Antibody design against the small subunit of exodeoxyribonuclease 7

The target is the small subunit of exodeoxyribonuclease 7 from Alphaproteobacteria, part of an enzyme that degrades single-stranded DNA.

Target sequence: MNENKKKDISFEEAMKDLEKIVEELNNGDLDLEKAINAYEKGVVLKNICEEKLKNAKERVEKIKPDDLEKV

Starting antibody Fv: VH: QVQLVQSGAEVKKPGASVKVSCKASGYTSTIYYIHWVRQAPGQGLEWMGTILNLADDTNYAQKFQGRVSMTRDTSTSTVYMELSSLRYEDTAVYYCARRDLDLDSDDFSKSLRYLKYWGQGTLVTVSS VL: QSVLTQPASVSGSPGQSITISCTGTSSDVRLINFISWYQQHPGKAPKLMIYEVSKRPSGVSSRFSGSKSGNTASLTISGLQAEDEADYYCFSGDGLYPGVFGGGTKLTVL

In silico complex, binder last:
């Protein structure tokens, strides 16, 4: 079985996709089914973005001044 | 090819808790839900809840609210379902099932609602 | 409480076609738009047979098809075979996360 390489979605990618969805919903041109589809995608992307921010915040809160390094 | 491998059978007393694991292996997908579904002997399938792999975003069936907890460990591609305050009626086979998401799908909403890959099931027996 | 109603059992002879229904409540037609169907043999995990009402995953026989009309989804099995004898469940959600199974239908091949 060949192992599939899979890139985890980055915060920046999720935010870009979320911003695109918000723009689509704000334009008001979507029919009901497309609007529901966009909204549900947006909820998933929002949850992913929130988790990535939470994890980044927790990592920063664990850094002590003496431990700040770029390695 | 995705495989879901669950932890082994458990025997518990009423009032205890059980924690069942579900480890994904094979192809790696970016975004997916793990659903938990149980089946009491001779009974139908009962949906318990779901957790997103990339966040602690959970939804539980109302029947289990307050007794079920779903968690994840992304480093091992493993999710857990814990059911507390066990009763005799909780005797069942517990399945995990995976639904991959396709953010590029024109029918994204429909893709959220089916369970493509299934674990082998974990028998939990609640007895004195 | 299941909001998806299936007949408790159906039967057919080898080579015939049979249809298993899955009826939602009259108040939410969206529920039927998201139906998927699962086959379960005794002692085995369920297997996805139909998703998005009528789509068939790779590896599932073309004898299995799905459709909907009004507030009812249907699974049709043509050219019925002995190995089709199993339990069949419809599944759908009424939102992003909640899910519900129908009560299940036992298919007997006579």
């Amino acid at each position: 079985m060949n192992e599939n390489k899979k890139k985890d979605i980055s915060f920046e990618e999720a935010m870009k996709d979320l911003e695109k969805i918000v723009e689509e919903l704000n334009n008001g041109d979507l029919d009901l089914e497309k609007a529901i589809n966009a909204y549900e995608k947006g909820v998933v992307l929002k949850n992913i973005c929130e988790e990535k921010l939470k994890n980044a915040k927790e990592r920063v809160e664990k850094i002590k001044p003496d431990d700040l390094e770029k390695v | 090819q995705v495989q879901l491998v669950q932890s082994g059978a458990e025997v518990k007393k009423p009032g205890a808790s059980v924690k069942v694991s579900c480890k994904a292996s094979g192809y790696t997908s970016t975004i997916y839900y793990i659903h938990w579904v149980r089946q009491a002997p001779g009974q139908g399938l009962e949906w318990m809840g779901t957790i997103l792999n990339l966040a602690d975003d959970t939804n539980y069936a109302q029947k289990f609210q307050g007794r079920v907890s779903m968690t994840r460990d992304t480093s091992t591609s493993t999710v857990y379902m814990e059911l507390s305050s066990l009763r005799y009626e909780d005797t069942a086979v517990y399945y995990c099932a995976r639904r991959d998401l396709d953010l590029d799908s024109d029918d994204f909403s429909k893709s959220l609602r089916y369970l493509k890959y299934w674990g082998q099931g974990t028998l939990v027996t609640v007895s004195s | 409480q299941s909001v998806l109603t299936q007949p408790a059992s159906v039967s057919g002879s080898p080579g015939q076609s049979i249809t298993i229904s899955c009826t939602g409540t009259s108040s939410d037609v969206r529920l039927i738009n998201f139906i998927s169907w699962y086959q379960q043999h005794p002692g085995k995990a369920p297997k996805l047979m139909i998703y998005e009402v009528s789509k068939r995953p790779s590896g599932v026989s073309s004898r299995f098809s799905g459709s909907k009309s009004g507030n009812t989804a249907s699974l049709t099995i043509s050219g019925l075979q002995a190995e089709d004898e199993a339990d069949y469940y419809c599944f759908s959600g009424d939102g992003l996360y909640p899910g519900v199974f129908g009560g299940g239908t036992k298919l007997t091949v006579l």

The site is mostly helical, centred on the target's stretch from Glu33 to Glu51, where charged and polar residues mix with nonpolar ones. Antibody residues are numbered sequentially along each chain. All structures here are computed, and each replacement's effect is inferred from how a model rates the interface, with nothing measured. Each mutant is made from, and compared with, the best design so far, called the parent.

1. Problem: What does heavy-chain T28E do in CDR-H1? Solution: Predicted binding is essentially unchanged. Thr28 only grazes the target's Asn4 and Lys6, while Glu28 forms a backbone hydrogen bond with Lys6. No salt bridge appears despite the opposite charges, and the new bond brings no evident benefit. The starting design remains the parent.

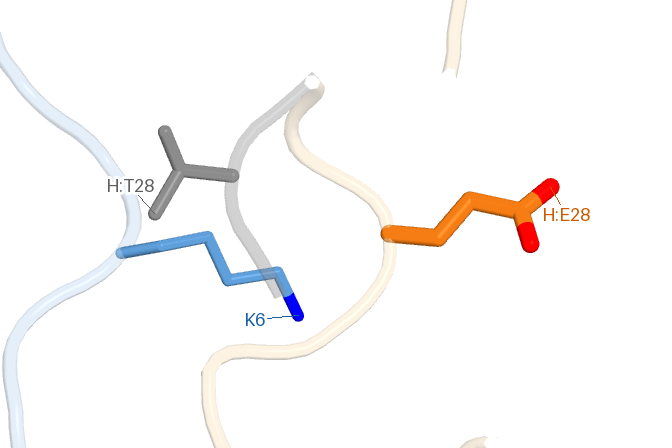
Heavy-chain T28E near the target's Lys6, with the old binder laid onto the new pose (old side chain gray, new one orange, target residues blue). In every panel, a dashed line is a polar contact in that particular model; the description keeps to bonds found in a majority of the models.

2. Problem: How does heavy-chain L52D, in CDR-H2, fare? Solution: It is predicted to weaken binding greatly. Leu52 lightly touches the target's Val44 and Ile48, and with aspartate the model finds no reliable arrangement of the complex. A likely reason is the cost of taking a charged group out of water beside nonpolar side chains. Leucine stays.

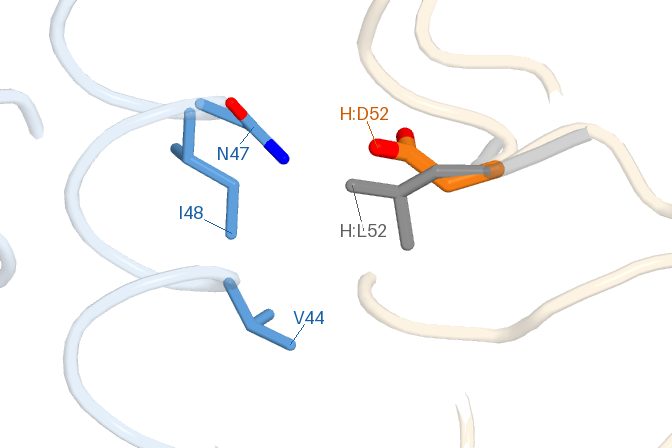
Heavy-chain L52D, laid onto the parent's pose, with the target's Val44, Asn47 and Ile48.

3. Problem: What follows from heavy-chain L101V in CDR-H3? Solution: The mutant performs about as well as the parent in silico. Leu101 rests against the target's Val44, which the shorter valine scarcely reaches. That contact seems to contribute little, and the parent is unchanged.

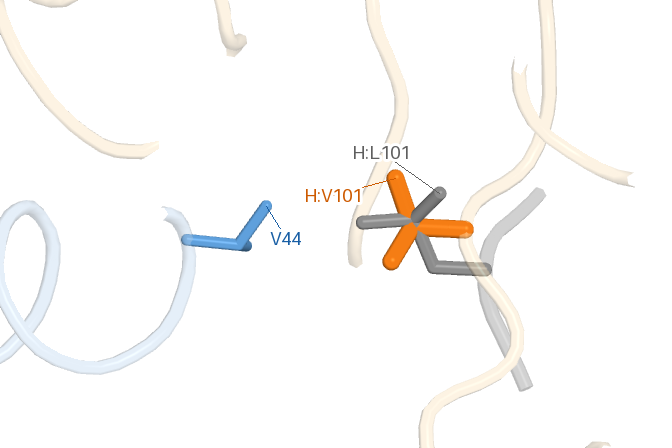
Heavy-chain L101V beside the target's Val44.

4. Problem: What is the effect of heavy-chain D57L in CDR-H2? Solution: It is predicted to strengthen binding, and the mutant becomes the parent. Asp57 lies against the target's Asn47 and hydrogen-bonds to it. Leucine gives up the bond but stays against Asn47 and also covers the target's Val43 and Val44. Burying these valines plausibly outweighs both the lost bond and the loss of three contacts elsewhere: heavy-chain Thr30 with target Lys6, heavy-chain Ala55 with target Glu51, and light-chain Leu96 with target Glu40.

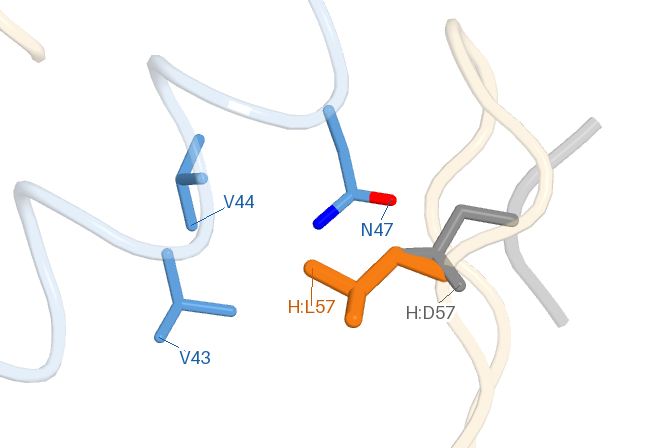
Heavy-chain D57L with the target's Val43, Val44 and Asn47.

5. Problem: How does heavy-chain Y33D, in CDR-H1, compare with the parent? Solution: The result is a predicted loss. Tyr33 brushes the target's Glu40 and Val44, whereas Asp33 makes no lasting contact. The ring may help fill the interface or support neighbouring loops, and a negative charge near Glu40 may also be unfavorable. Tyrosine is kept.

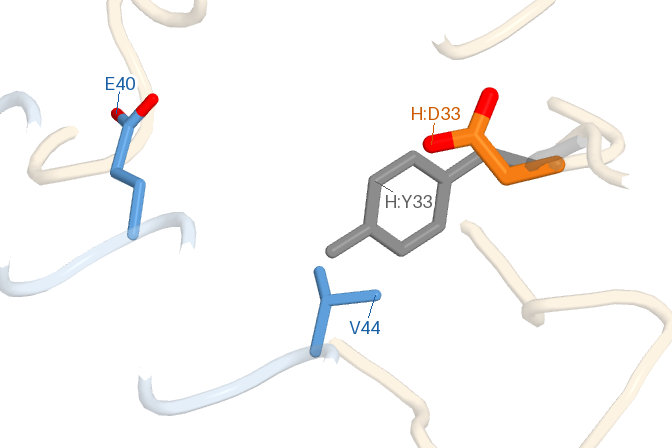
Heavy-chain Y33D with the target's Glu40 and Val44.

6. Problem: What happens with heavy-chain L57G? Solution: The mutant underperforms in silico. Glycine has no side chain to cover the target's Val43 and Val44, and it only skims Asn47. This fits the idea that leucine's value lies in nonpolar packing, and Leu57 remains.

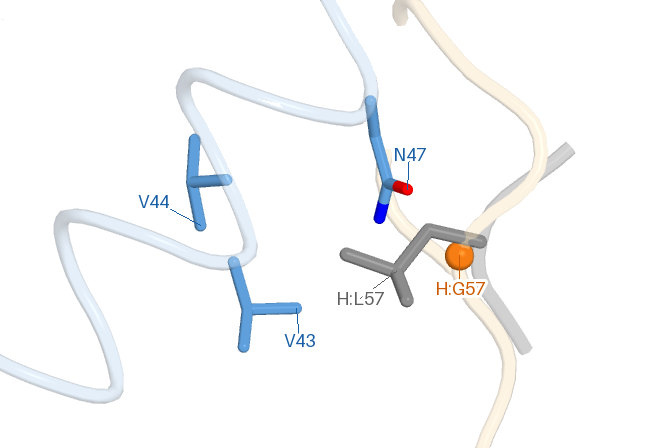
Heavy-chain L57G with the target's Val43, Val44 and Asn47.

7. Problem: What comes of heavy-chain A55D in CDR-H2? Solution: A large loss is predicted. Ala55 sits against the target's Asn47, and the aspartate mutant yields no dependable model of the complex. The larger, charged side chain may crowd this spot or be repelled by the target's nearby Glu51. Alanine is retained.

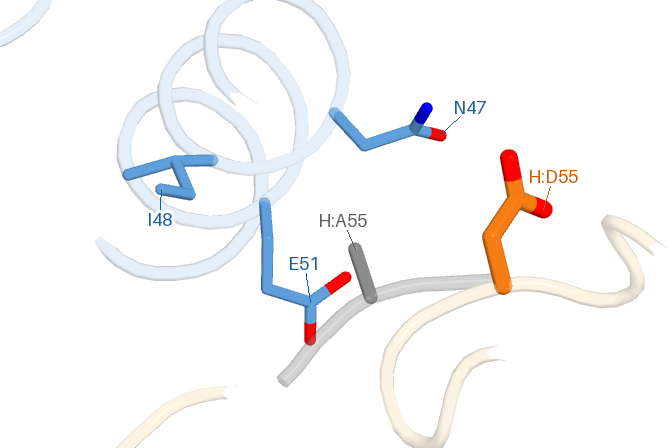
Heavy-chain A55D with the target's Asn47, Ile48 and Glu51.

8. Problem: Where does heavy-chain L57P leave the design? Solution: Predicted binding is much weaker, so leucine stays. Proline loses the target's Val43 and Val44 and hardly meets Asn47. Light-chain Leu96 regains target Glu40, while heavy-chain Ser109 stops packing against target Asn37. Although proline is nonpolar, its ring lacks leucine's reach and may also distort the CDR-H2 backbone.

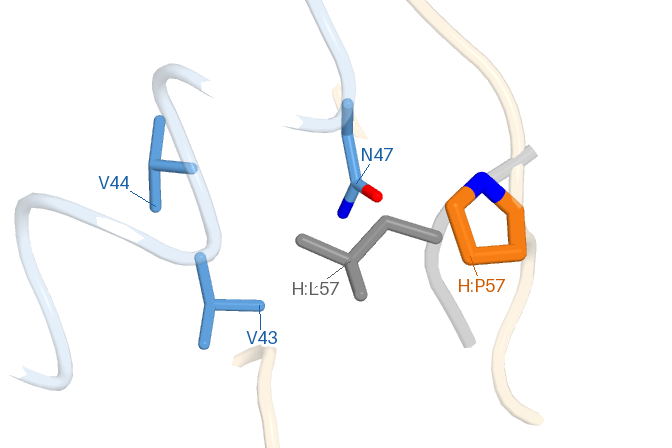
Heavy-chain L57P with the target's Val43, Val44 and Asn47.

9. Problem: What does heavy-chain K110R do in CDR-H3? Solution: It makes no appreciable difference in silico. Lysine and arginine both form a salt bridge with the target's Glu33, so either positive group appears to serve. The parent keeps Lys110.

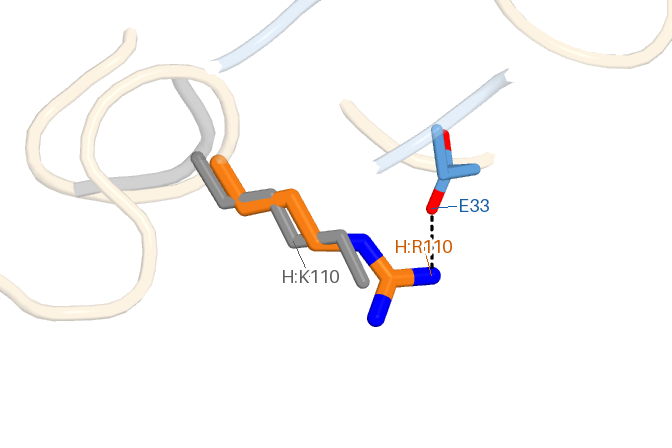
Heavy-chain K110R beside the target's Glu33.

10. Problem: How does heavy-chain L57T fare? Solution: It is predicted to weaken binding sharply. Threonine lies against the target's Asn47 and hydrogen-bonds to it, as the original aspartate did, but leaves Val43 and Val44. A bond to Asn47 thus seems a poor substitute for covering the valines, though the contacts do not explain why threonine suffers more than glycine. Leu57 is carried on.

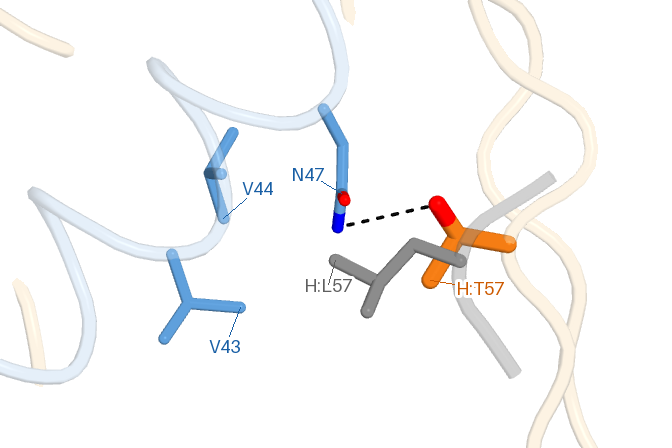
Heavy-chain L57T with the target's Val43, Val44 and Asn47.

11. Problem: What is the effect of heavy-chain L112D in CDR-H3? Solution: This is a predicted gain, and the mutant becomes the parent. Neither the parent's Leu112 nor the new Asp112 touches the target consistently, so direct contacts do not explain it. Elsewhere, heavy-chain Leu52 and Leu103 settle against target Val44, and a backbone hydrogen bond with target Lys41 passes from heavy-chain Leu103 to Asp102. Heavy-chain Phe108 leaves target Glu40, and heavy-chain Ser109 loses its backbone bond with target Asn37. Aspartate may act indirectly, by favoring a different shape of this long loop.

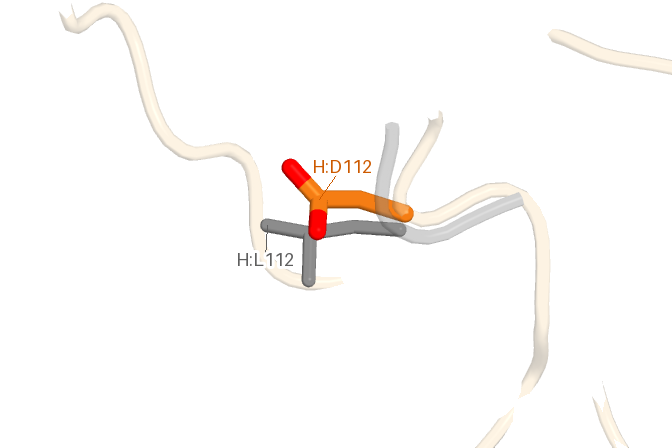
Heavy-chain L112D, with the old binder laid onto the new pose and no target residue close enough to be drawn.

12. Problem: What follows from heavy-chain L52M? Solution: Binding is predicted to weaken. Leu52 now packs against the target's Val44, and methionine reaches Ile48 as well. However, heavy-chain Asp104 and Asp107 lose backbone hydrogen bonds with target Lys41, and heavy-chain Ser105 leaves target Ile21. The longer, more flexible side chain may fit less snugly despite touching more of the target. Leucine is kept.

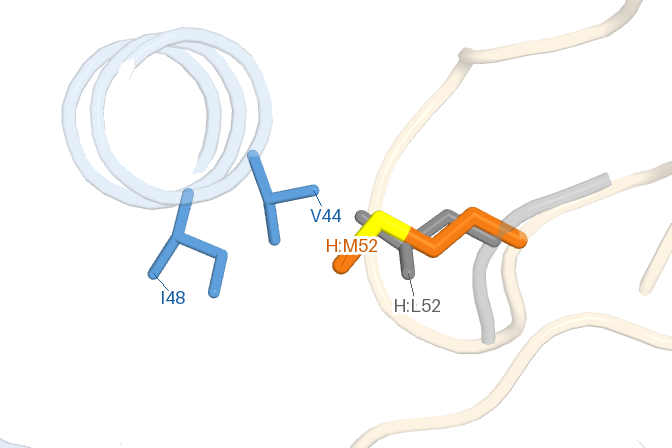
Heavy-chain L52M with the target's Val44 and Ile48.

13. Problem: And heavy-chain L52Y? Solution: This mutant underperforms badly in silico. Tyrosine also spans the target's Val44 and Ile48, but heavy-chain Leu54 comes off Ile48 and light-chain Asp94 comes off target Glu40. The ring is probably too bulky here. Taken with aspartate and methionine, it suggests that the position needs leucine's shape as well as its nonpolar character. Leu52 stays.

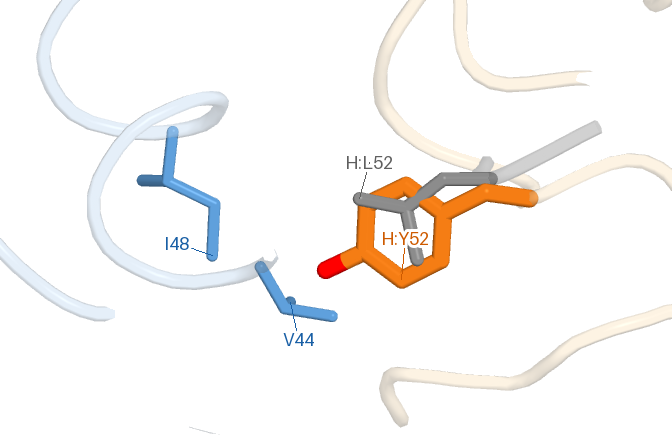
Heavy-chain L52Y with the target's Val44 and Ile48.

14. Problem: What does heavy-chain F108L do in CDR-H3? Solution: The mutant is level with the parent in silico. Phe108 lies against the target's Ile21, Glu24, Leu30, Lys34, Ala38 and Lys41, with a backbone hydrogen bond to Asn37. Leucine keeps that bond and the packing with Leu30, Lys34 and Ala38. Nearby contacts reshuffle, with heavy-chain Ser105 replacing Asp104 and Asp107 in backbone bonding to target Lys41. A smaller nonpolar residue seems sufficient, but with no gain the parent keeps Phe108.

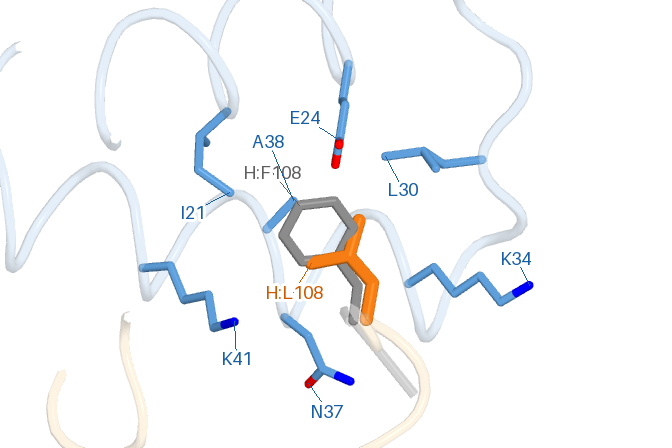
Heavy-chain F108L with the target's Ile21, Glu24, Leu30, Lys34, Asn37, Ala38 and Lys41.

15. Problem: How does heavy-chain R113S, in CDR-H3, compare? Solution: A loss is predicted. Arg113 forms a salt bridge with the target's Glu40 and a hydrogen bond with Asn37, while the short, neutral serine holds no steady contact. The antibody shifts on the target, and backbone bonds with target Lys41 move from heavy-chain Asp102 and Asp104 to Leu103. Arginine's reach and charge probably anchor the loop, and it is retained.

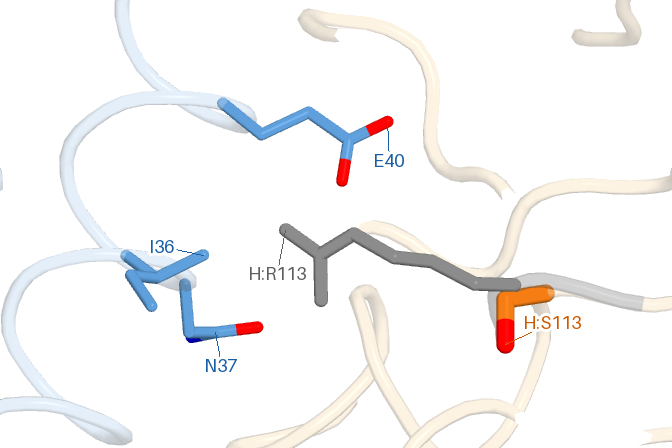
Heavy-chain R113S with the target's Ile36, Asn37 and Glu40.

16. Problem: What comes of heavy-chain S111V in CDR-H3? Solution: There is neither a predicted gain nor a loss. Ser111 just grazes the target's Asn37, whereas valine packs against Asn37 and Lys41. Heavy-chain Tyr33 and Ser109 pick up contacts, but heavy-chain Leu103, Asp104 and Ser105 each lose one. These changes may cancel, and serine stays.

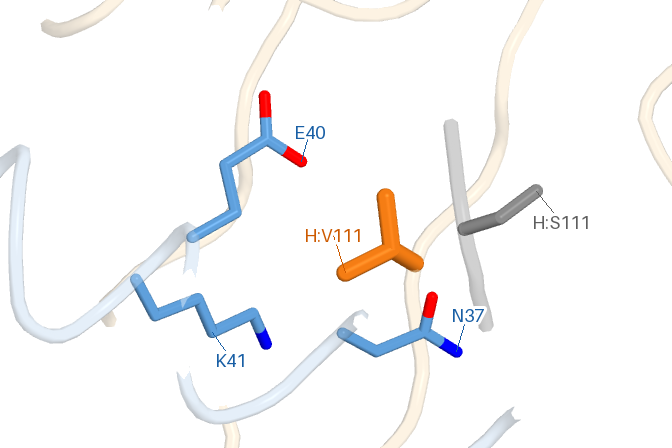
Heavy-chain S111V with the target's Asn37, Glu40 and Lys41.

17. Problem: What about heavy-chain S111H? Solution: Predicted binding holds steady. Histidine turns serine's glancing contact with the target's Asn37 into packing and a hydrogen bond. That bond may merely replace one with water, and the position appears tolerant of quite different side chains. The parent is unchanged.

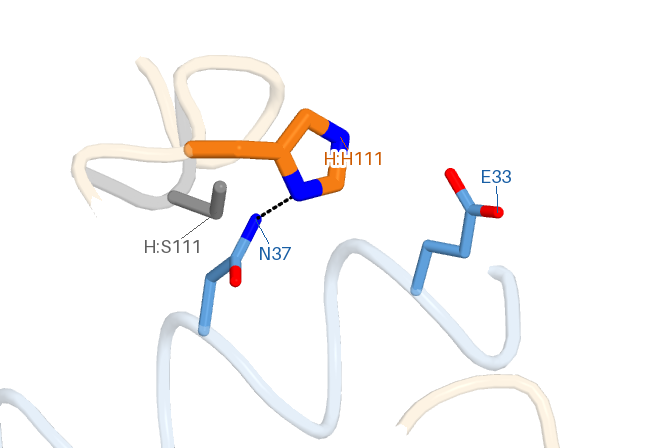
Heavy-chain S111H with the target's Glu33 and Asn37.

18. Problem: What is the effect of heavy-chain L103F in CDR-H3? Solution: The mutant outperforms the parent in silico and replaces it. Both side chains lie against the target's Lys41, Val44 and Leu45, but the broader ring may cover this largely nonpolar surface more fully. Heavy-chain Leu52 gains target Ile48, and heavy-chain Phe108 gains target Asp17 and Lys20. Heavy-chain Asp104 and Asp107 lose their backbone bonds with target Lys41, and heavy-chain Ser105 leaves target Ile21. Since those same losses accompany L52M and F108L, they seem a poor guide to the outcome.

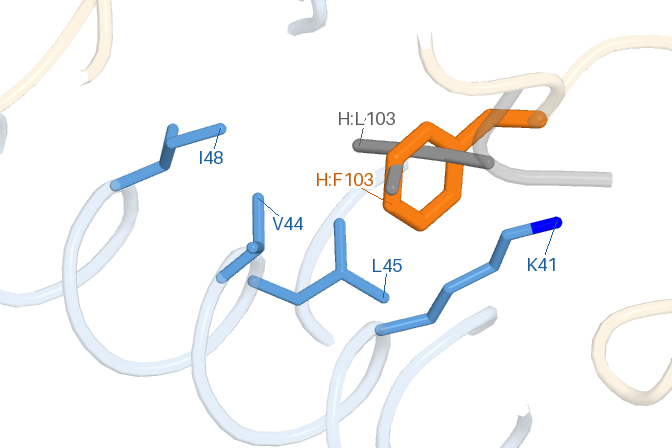
Heavy-chain L103F with the target's Lys41, Val44, Leu45 and Ile48.

The best design carries heavy-chain D57L, L112D and L103F. It far outperforms the starting antibody in silico, and its interface is predicted with confidence. In this model heavy-chain Asp112 forms a salt bridge with the target's Lys41, which was not seen when the replacement was introduced.

Final design: VH: QVQLVQSGAEVKKPGASVKVSCKASGYTSTIYYIHWVRQAPGQGLEWMGTILNLADLTNYAQKFQGRVSMTRDTSTSTVYMELSSLRYEDTAVYYCARRDLDFDSDDFSKSDRYLKYWGQGTLVTVSS VL: QSVLTQPASVSGSPGQSITISCTGTSSDVRLINFISWYQQHPGKAPKLMIYEVSKRPSGVSSRFSGSKSGNTASLTISGLQAEDEADYYCFSGDGLYPGVFGGGTKLTVL

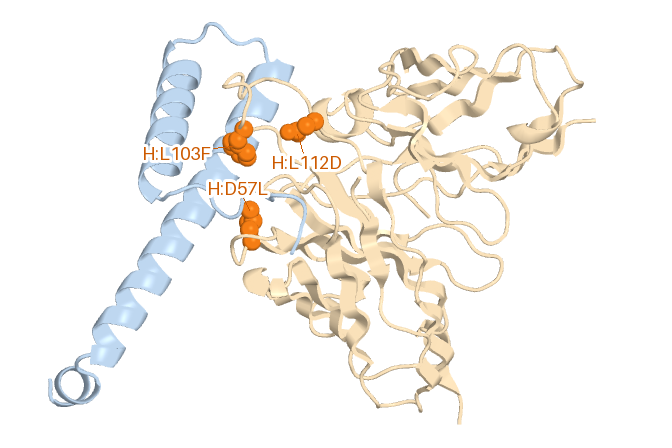
The whole final complex, with the target pale blue, the binder pale orange and the side chains that differ from the start as orange spheres.

For this target, the predictions favor well-fitted nonpolar side chains over its Val43, Val44, Leu45 and Ile48. On the heavy chain, that means leucine at 52 and 57 and phenylalanine at 103, with a small alanine at 55 against the target's Asn47. Beside this patch, they favor a long, positive side chain at heavy-chain 113 to hold the target's Glu40 and Asn37. They also favor tyrosine at heavy-chain 33, which meets target Glu40 and Val44, and aspartate over leucine at heavy-chain 112, possibly for the loop's shape. Heavy-chain positions 28, 101, 108, 110 and 111 tolerate the replacements tried.

The predictions disfavor aspartate at heavy-chain 33, 52 and 55, methionine or tyrosine at 52, and serine at 113. At heavy-chain 57 they disfavor residues that miss the target's valines, even those that hydrogen-bond to its Asn47.